# Reshaping a helical minibinder for a NERD domain-containing protein

The target, a NERD domain-containing protein: MDDINKNKGNQAEKKFKEWLDLHNIPYLYIQQDTKTFSPSLNKYFGSKRPDFMILIPNLGFIFIDIKYRKINETYKSFPLDSIETRKYSVLQRKFNLQIWYVLSNNTYGYKTWFWINVSKVLEEGRNPKFTSGKSSMDFFAIPITDFIQIATNDSLDRLFSKIFVEELK

The starting minibinder, 71 residues long: SAKRVLKKIEELLDEERFSWEELRAVLEKAKKLREKFAEQNGGRITKKQKEEVYALAYRELQKIVREKRAQ

The two are predicted to dock like this:
Amino acid sequence: MDDINKNKGNQAEKKFKEWLDLHNIPYLYIQQDTKTFSPSLNKYFGSKRPDFMILIPNLGFIFIDIKYRKINETYKSFPLDSIETRKYSVLQRKFNLQIWYVLSNNTYGYKTWFWINVSKVLEEGRNPKFTSGKSSMDFFAIPITDFIQIATNDSLDRLFSKIFVEELK
Amino acid sequence: SAKRVLKKIEELLDEERFSWEELRAVLEKAKKLREKFAEQNGGRITKKQKEEVYALAYRELQKIVREKRAQ
């Protein structure tokens, strides 16, 4: 079970790396080995880090946390961990940086990537209808319409307006 | 309010297409104004100054739209 979930997460990261290479997007793939993290970094991030840092000319960089997630077809939503989202939101403010979730799954061969900024997830999660009613503090059920959908042949251009808004804030 | 101006910006960004180069130019101007206000206030900006930063960004985006349509 853990190996199956770890394999899906690892494959999603590999597929996203391939997408970045296809579009010549410069990135750093962030090692999750705790030996490579300073004690001061661990104070802020704990044991888990975003997976990628991608570089955007004249803007700097954004952090990407890749998630393997299947769409809830009944509610047309994705679940995202509420504790992780709140943690990432604090980091965005404390370090003046952006963290984005990027979701996909192997049902459709990783052909579509669903992008959402951590701030948007937290904003939507304040609405009780997007929070699990039985464990309201466990996850946010975020409608797919809140995501920017990027297909294999799409480019980052579809994200620029959203990145602009987050930088302006 | 700053929130109302930001909503107008978001609506404009949904209606019109902008290149990153255009958006970067607007951000540069907005960040310079924010930095000027922060210097005046010892590192932070007021709610009114934040509204002014957003208003500048909105006007610059509108200017780009008008220039494109004049071509």

The site joined two stretches of the target. One ran from Phe160 through Phe164, Glu167 and Leu168 in a helix and ended at Lys169. The other comprised strand residues Ile56 and Leu59, with loop residues Pro57 and Asn58 between them. The binder faced this surface with three helices.

Every structure and outcome here was computed, by modelling the complex and scoring its interface, and none was confirmed by experiment. Each round applied script-chosen swaps to the parent sequence, meaning the best design so far. Residues below belong to the binder unless marked as the target's.

## Round 1: positions 13 and 34

The swaps p.Leu13Lys and p.Arg34Leu were predicted to be severely damaging. Leu13 in helix 1 had rested against target Ser161 and Phe164, while Arg34 in helix 2 hydrogen-bonded to the backbone of target Leu168. The variant could not be placed reliably. A charge beside the aromatic ring was a plausible cause, though leucine also lacked arginine's hydrogen-bonding group.

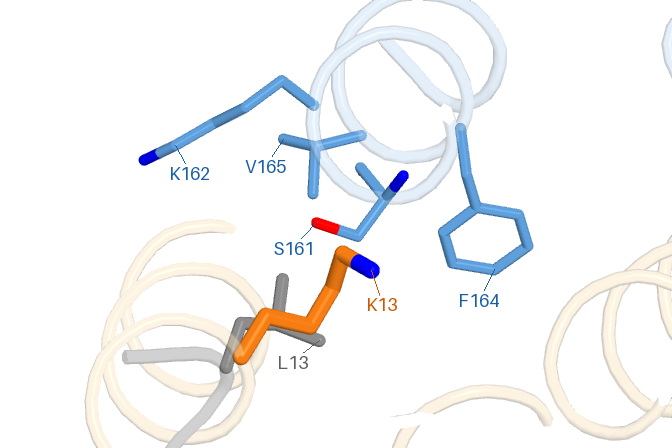
The p.Leu13Lys swap, with the old side chain gray, the new one orange, and target residues including Ser161 and Phe164 blue. Throughout, dashed lines are the polar contacts of just the one model drawn; the discussion ignores those that don't recur across predictions.

## Round 2: positions 10 and 57

Combining p.Glu10Pro with p.Ala57Ile was far inferior by the score. Glu10 had grazed target Val165, and Ala57 in helix 3 had sat against target Leu168. No dependable binding arrangement emerged. Proline may have disrupted helix 1, or branched isoleucine may have crowded a space suited to alanine.

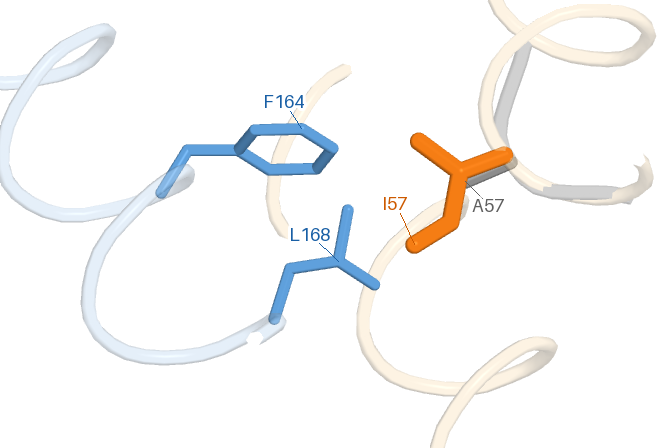
The p.Ala57Ile swap near target Phe164 and Leu168, with the variant overlaid on the earlier design's pose.

## Round 3: positions 6 and 20

The pair p.Leu6Ile and p.Trp20Tyr was predicted to be tolerated, leaving the parent sequence in place. Ile6 in helix 1 preserved the contact with target Lys169. In helix 2, Tyr20 still reached target Ile56, Leu59 and Phe160, but exchanged target Ile163 for Asn58 and lost tryptophan's hydrogen bond to the backbone of target Pro57. Arg24 left target Asn58 for a salt bridge with target Glu167, possibly compensating.

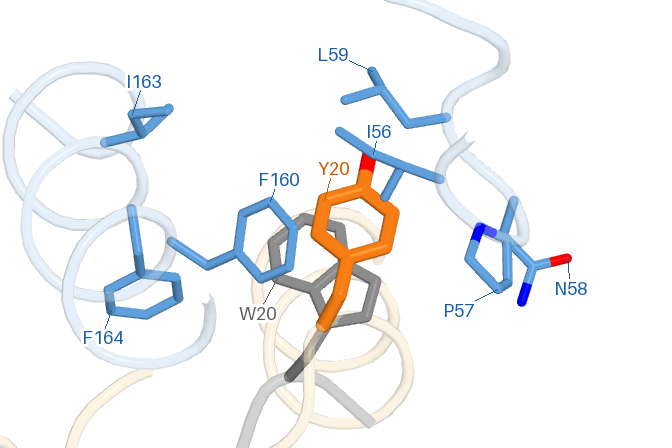
The p.Trp20Tyr swap among target Ile56, Pro57, Asn58, Leu59 and Phe160.

## Round 4: positions 9 and 13

With p.Ile9Tyr and p.Leu13His, the design was greatly inferior by the score. In helix 1, Ile9 had only brushed target Phe164 and Leu168, whereas Leu13 lay against target Ser161 and Phe164. The modelled complex became uncertain, perhaps because two more polar, ring-shaped side chains fitted this greasy patch poorly.

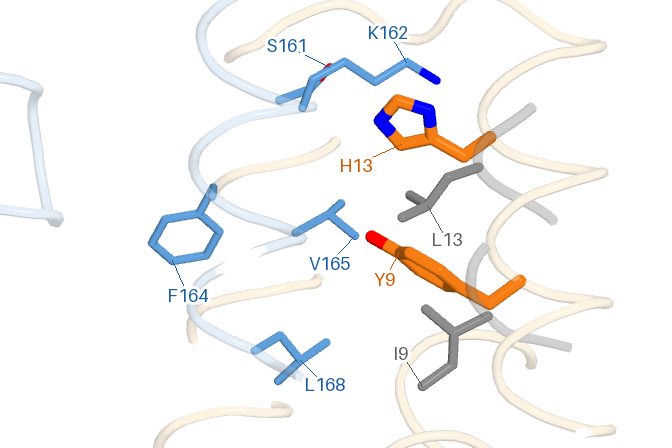
The p.Ile9Tyr and p.Leu13His swaps beside target Ser161, Phe164 and Leu168.

## Round 5: positions 6 and 27

Pairing p.Leu6Ile with p.Leu27Asn left the score about level and was not adopted. Ile6 again met target Lys169. Leu27 in helix 2 had touched target Phe164, Glu167 and Leu168; asparagine kept the first contact and hydrogen-bonded to the glutamate. Lys31 lost its salt bridge to that glutamate and Arg24 left target Asn58, while Asp14 paired with target Arg158. These gains and losses may have cancelled.

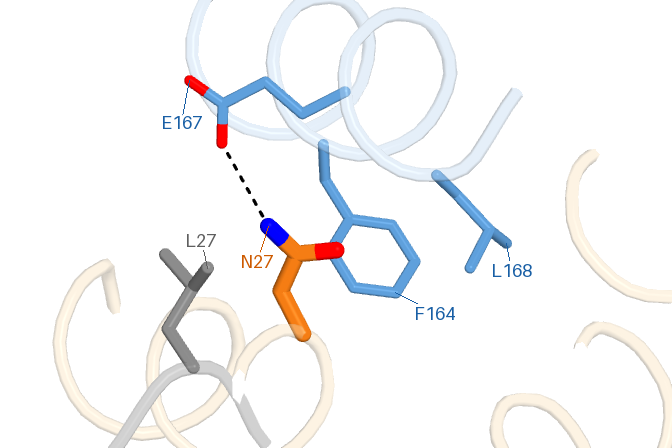
The p.Leu27Asn swap facing target Phe164, Glu167 and Leu168.

## Round 6: positions 13 and 57

Together, p.Leu13Arg and p.Ala57Phe were predicted to be highly damaging. Leu13 and Ala57 had helped cover target Phe164 and Leu168 respectively, and their replacements yielded no trustworthy complex. Charge at position 13 or bulk at position 57 could each have prevented a close fit.

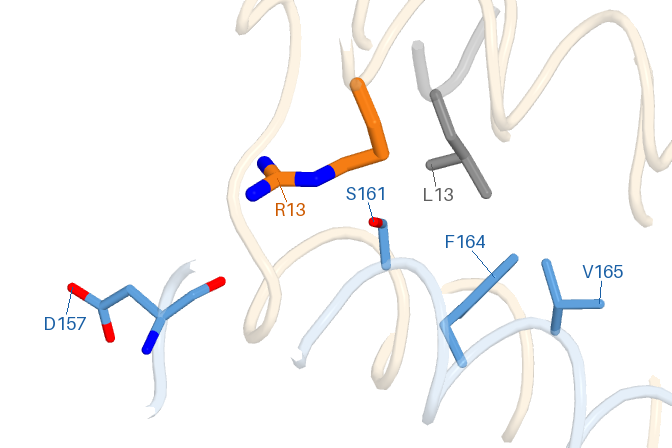
The p.Leu13Arg swap near target Asp157, Ser161 and Phe164, with the variant superimposed on the earlier design's pose.

## Round 7: positions 13 and 14

The neighbouring swaps p.Leu13Phe and p.Asp14Ser were predicted to be tolerated but were not kept. Phe13 retained target Ser161 and Phe164 and added target Val165, while Ser14 gave up a faint contact with target Lys162. Set beside the lysine, histidine and arginine variants, this suggested that hydrophobic character mattered more than exact size at position 13.

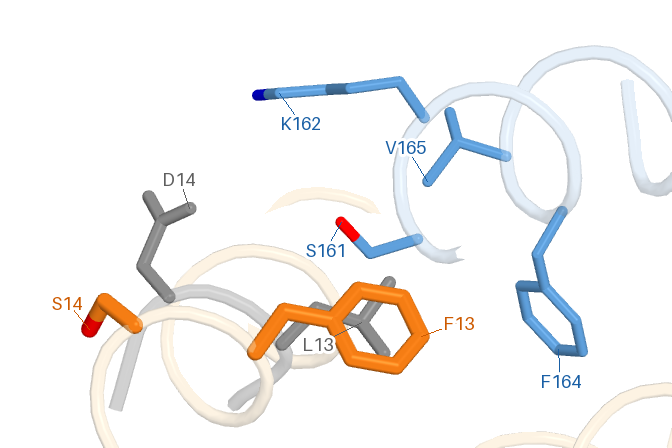
The p.Leu13Phe and p.Asp14Ser swaps alongside target Ser161, Lys162, Phe164 and Val165.

## Round 8: positions 34 and 54

Introducing p.Arg34Glu and p.Tyr54Ser was roughly neutral by the score, so the parent sequence stayed. Arg34's backbone hydrogen bond disappeared, as did the packing of Tyr54, in helix 3, against target Leu168 and Lys169. However, Leu6 now reached target Leu168, and Lys50 hydrogen-bonded to its backbone. Other residues apparently could take over at the target's tail.

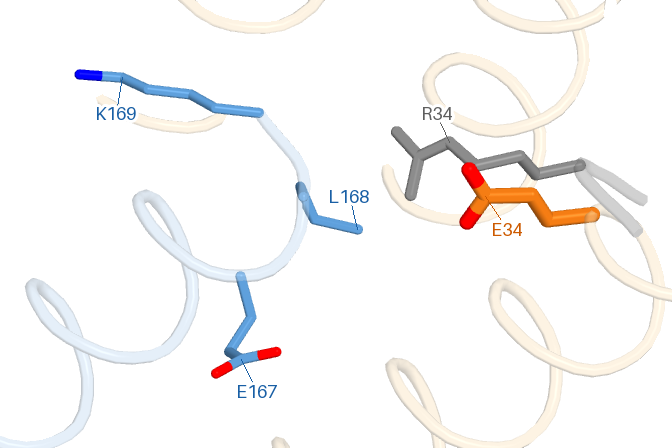
The p.Arg34Glu swap near target Glu167, Leu168 and Lys169.

## Round 9: positions 9 and 27

The swaps p.Ile9Gln and p.Leu27Lys were far inferior by the score. Both original side chains had faced target Phe164 and Leu168, Ile9 only lightly, and the variant found no convincing placement. Since neutral asparagine had been tolerated at position 27, lysine's charge or length may have been the trouble. Glutamine might equally have loosened the binder's own packing.

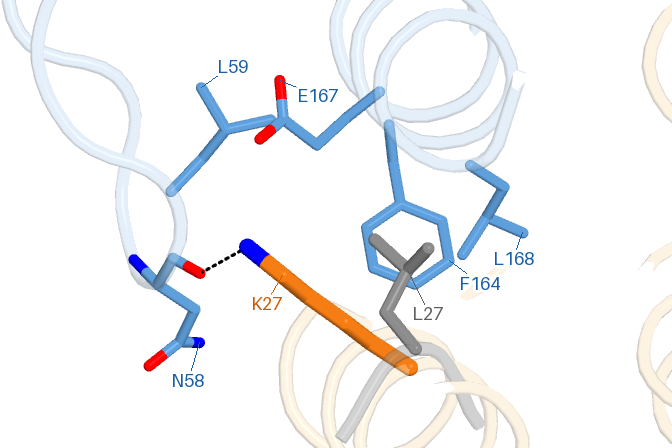
The p.Leu27Lys swap with target Leu59, Phe164, Glu167 and Leu168.

## Round 10: positions 28 and 66

The combination of p.Glu28Ile and p.Arg66Ala was predicted to be advantageous and became the parent sequence. Neither position 28 in helix 2 nor position 66 in helix 3 consistently touched the target, before or after. Trp20 gained contact with target Phe164, hinting at a subtle change in seating, but the contacts did not reveal how either swap contributed.

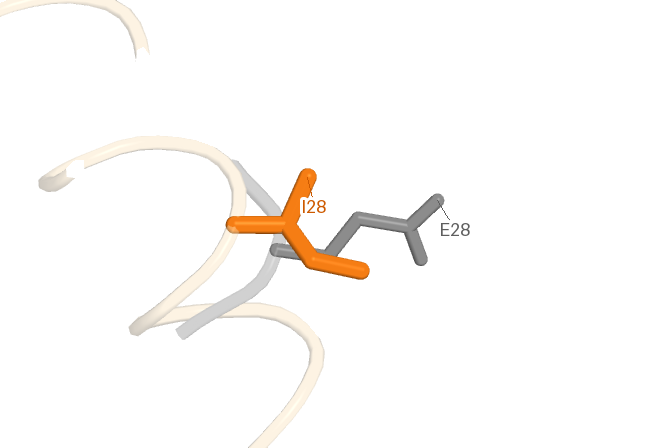
The p.Glu28Ile swap, with no target residue near enough to draw.

## Round 11: positions 30 and 31

Against the new parent sequence, p.Ala30Met with p.Lys31Trp was inferior by the score. In helix 2, Met30 pressed against target Leu168, which alanine had only skimmed, while Trp31 forfeited the salt bridge to target Glu167. Ile9 gained contact with target Leu168, but Leu27 lost it; Trp20's packing against target Pro57 and Tyr54's against target Lys169 also went. The added bulk seemingly displaced existing contacts.

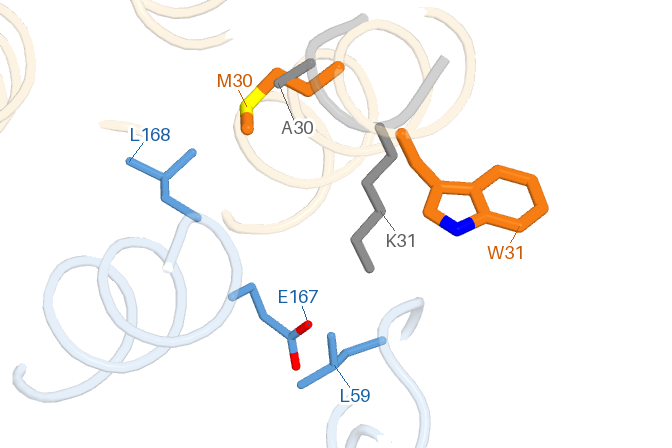
The p.Ala30Met and p.Lys31Trp swaps near target Leu59, Glu167 and Leu168.

## Round 12: positions 10 and 34

Two lysine swaps, p.Glu10Lys and p.Arg34Lys, were predicted to be strongly damaging. Lys10 still lay against target Val165 but brought a positive charge close to target Lys169. Lys34 did not reproduce arginine's backbone hydrogen bond. Trp20 also lost its hold on target Pro57, and Asp14 lost a salt bridge to target Lys162. Because Arg34 had been replaceable in round 8, repulsion at position 10 seemed the likelier cause.

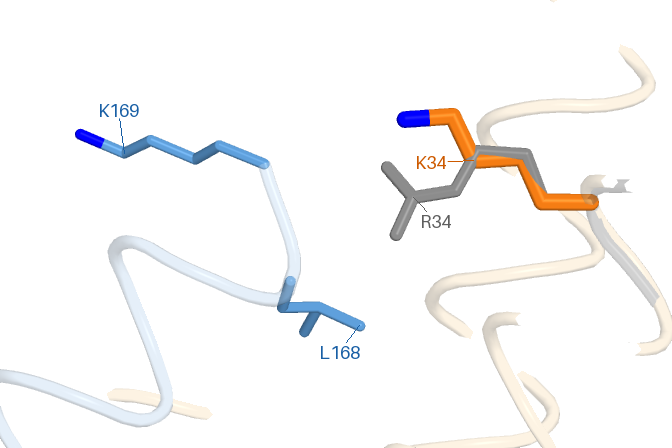
The p.Arg34Lys swap beside target Leu168 and Lys169, with the old binder overlaid on the new pose.

## Round 13: positions 20 and 23

The variant carrying p.Trp20Val and p.Leu23Ile was inferior by the score. Tryptophan had spanned both stretches of the site, whereas valine reached only target Asn58 and Phe160 and offered no side-chain hydrogen bond. Ile23, a turn along helix 2, kept target Phe164 but lost target Phe160. Thinner hydrophobic coverage probably explained the decline.

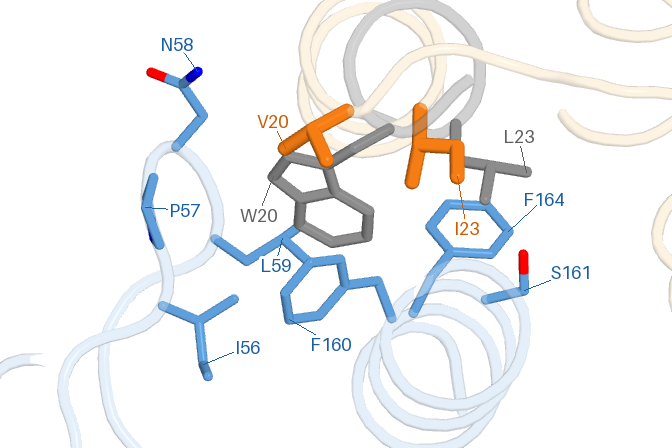
The p.Trp20Val and p.Leu23Ile swaps opposite target Asn58, Phe160 and Phe164.

## Round 14: positions 6 and 20

The swaps p.Leu6Phe and p.Trp20Phe were predicted to be damaging. Phe6 added target Val165 and Leu168 to its partners. Phe20 kept target Ile56, Pro57 and Phe160 but lost target Leu59 and Phe164, and it lacked the ring NH needed for the hydrogen bond. Tyr54 and Leu61 also parted from target Lys169 and Phe164 respectively. The extra packing at position 6 apparently did not cover these losses.

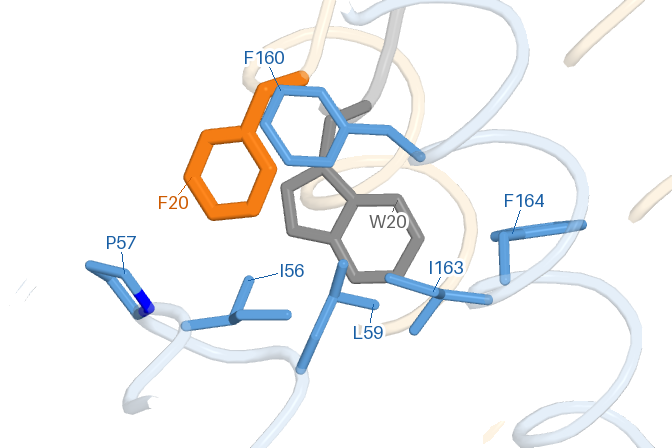
The p.Trp20Phe swap amid target Ile56, Pro57, Leu59, Phe160 and Phe164.

## Round 15: positions 24 and 52

Adding p.Arg24Ala and p.Glu52Gln was superior by the score, and both entered the parent sequence. Ala24 in helix 2 stayed against target Asn58 without arginine's hydrogen bond to that residue's backbone. Position 52 in helix 3 made no lasting target contact either way. Lys31 added packing to its salt bridge with target Glu167, while Asp14's bridge to target Lys162 lapsed. Trimming a long, flexible side chain may have eased the fit, though neither swap was tested alone.

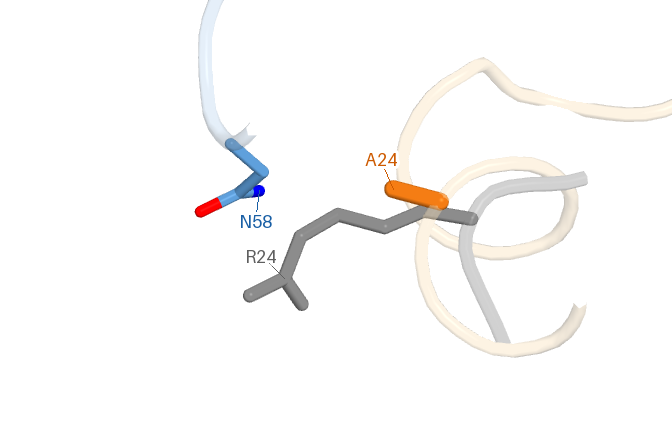
The p.Arg24Ala swap next to target Asn58.

## Round 16: positions 20 and 54

On this updated parent sequence, p.Trp20Leu and p.Tyr54Ile were predicted to be damaging. Leu20 held target Ile56, Leu59 and Phe160 but no longer engaged target Pro57, Ile163 or Phe164. Ile54 scarcely reached target Leu168, although Lys50 picked up target Lys169. Hydrophobicity alone seemed unable to replace the reach of the aromatic side chains.

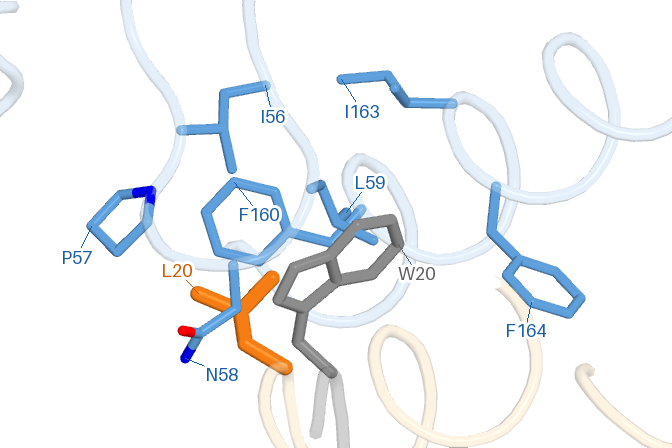
The p.Trp20Leu swap with target Ile56, Pro57, Leu59, Phe160, Ile163 and Phe164.

## Round 17: positions 24 and 31

The pair p.Ala24Gln and p.Lys31Arg was inferior by the score. Gln24 restored the hydrogen bond to the backbone of target Asn58, and Asp14 again paired with target Lys162. Arg31 kept the salt bridge to target Glu167 but lost lysine's packing there. More polar links thus brought no net benefit, perhaps because their partners first had to shed water.

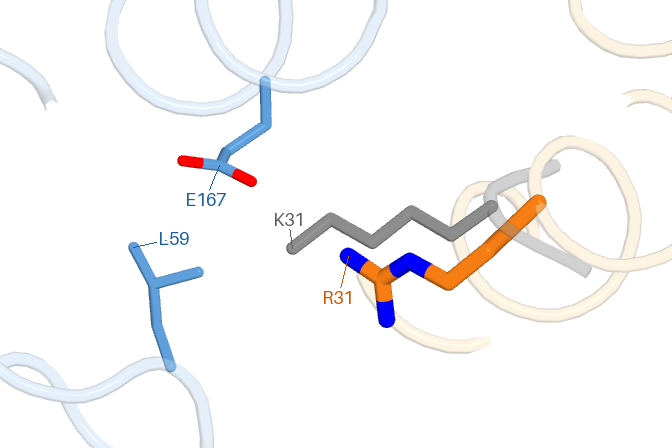
The p.Lys31Arg swap beside target Leu59 and Glu167.

## Round 18: positions 20 and 30

Combining p.Trp20Tyr with p.Ala30Gly was predicted to be severely damaging. Tyr20 touched only target Pro57 and Phe160, without the hydrogen bond, and Gly30 lost alanine's slight contact with target Leu168. Tyrosine had been tolerated in round 3, so the difference may have come from glycine destabilising helix 2, or from the absence of Arg24, which had formed a new salt bridge then.

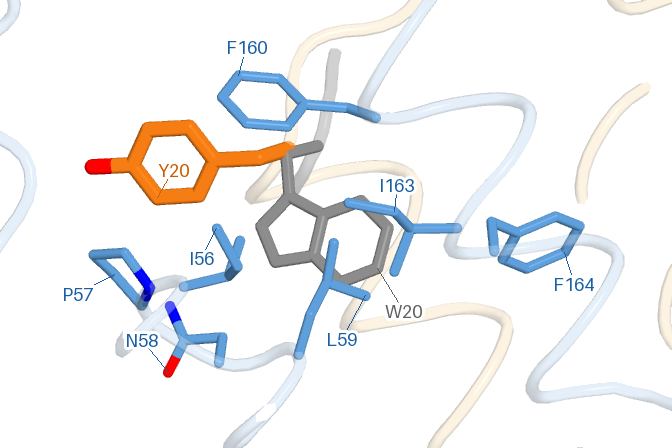
The p.Trp20Tyr swap near target Pro57, Leu59, Phe160 and Phe164.

## The resulting design

The best design came from round 15. It carried p.Arg24Ala, p.Glu28Ile, p.Glu52Gln and p.Arg66Ala, was far superior to the start by the score, and had a confidently predicted interface.

Its sequence: SAKRVLKKIEELLDEERFSWEELAAVLIKAKKLREKFAEQNGGRITKKQKEQVYALAYRELQKIVAEKRAQ

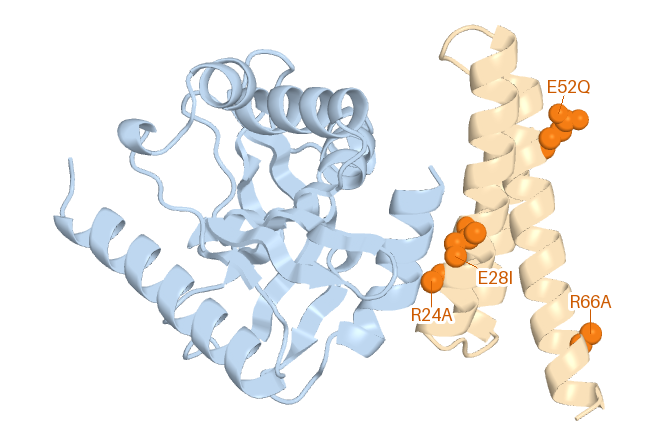
The whole final complex, with the target pale blue, the binder pale orange and side chains that differ from the start as orange spheres.

## What this target wants from a binder

The predictions favored hydrophobic coverage of target Phe160, Phe164 and Leu168, supplied by Leu13, Trp20, Leu23, Val26, Leu27, Ala57 and Leu61. Tryptophan suited position 20 because it could apparently bridge both stretches of the site while hydrogen-bonding to the backbone of target Pro57. Position 13 accepted leucine or phenylalanine, and position 27 leucine or asparagine.

Around that core, the favored design had Lys31 paired with target Glu167 and small alanines at positions 24 and 30. Leu6, Arg34 and Tyr54 held the target's tail but appeared replaceable. The gains came from paired swaps that removed charged side chains at the rim or away from the interface, leaving the core residues intact.

Although paired swaps left individual blame uncertain, the predictions argued against positive charge at positions 10, 13 and 27, more polar residues at 9 and 13, bulk at 30, 31 and 57, smaller side chains at 20, and proline or glycine within the helices.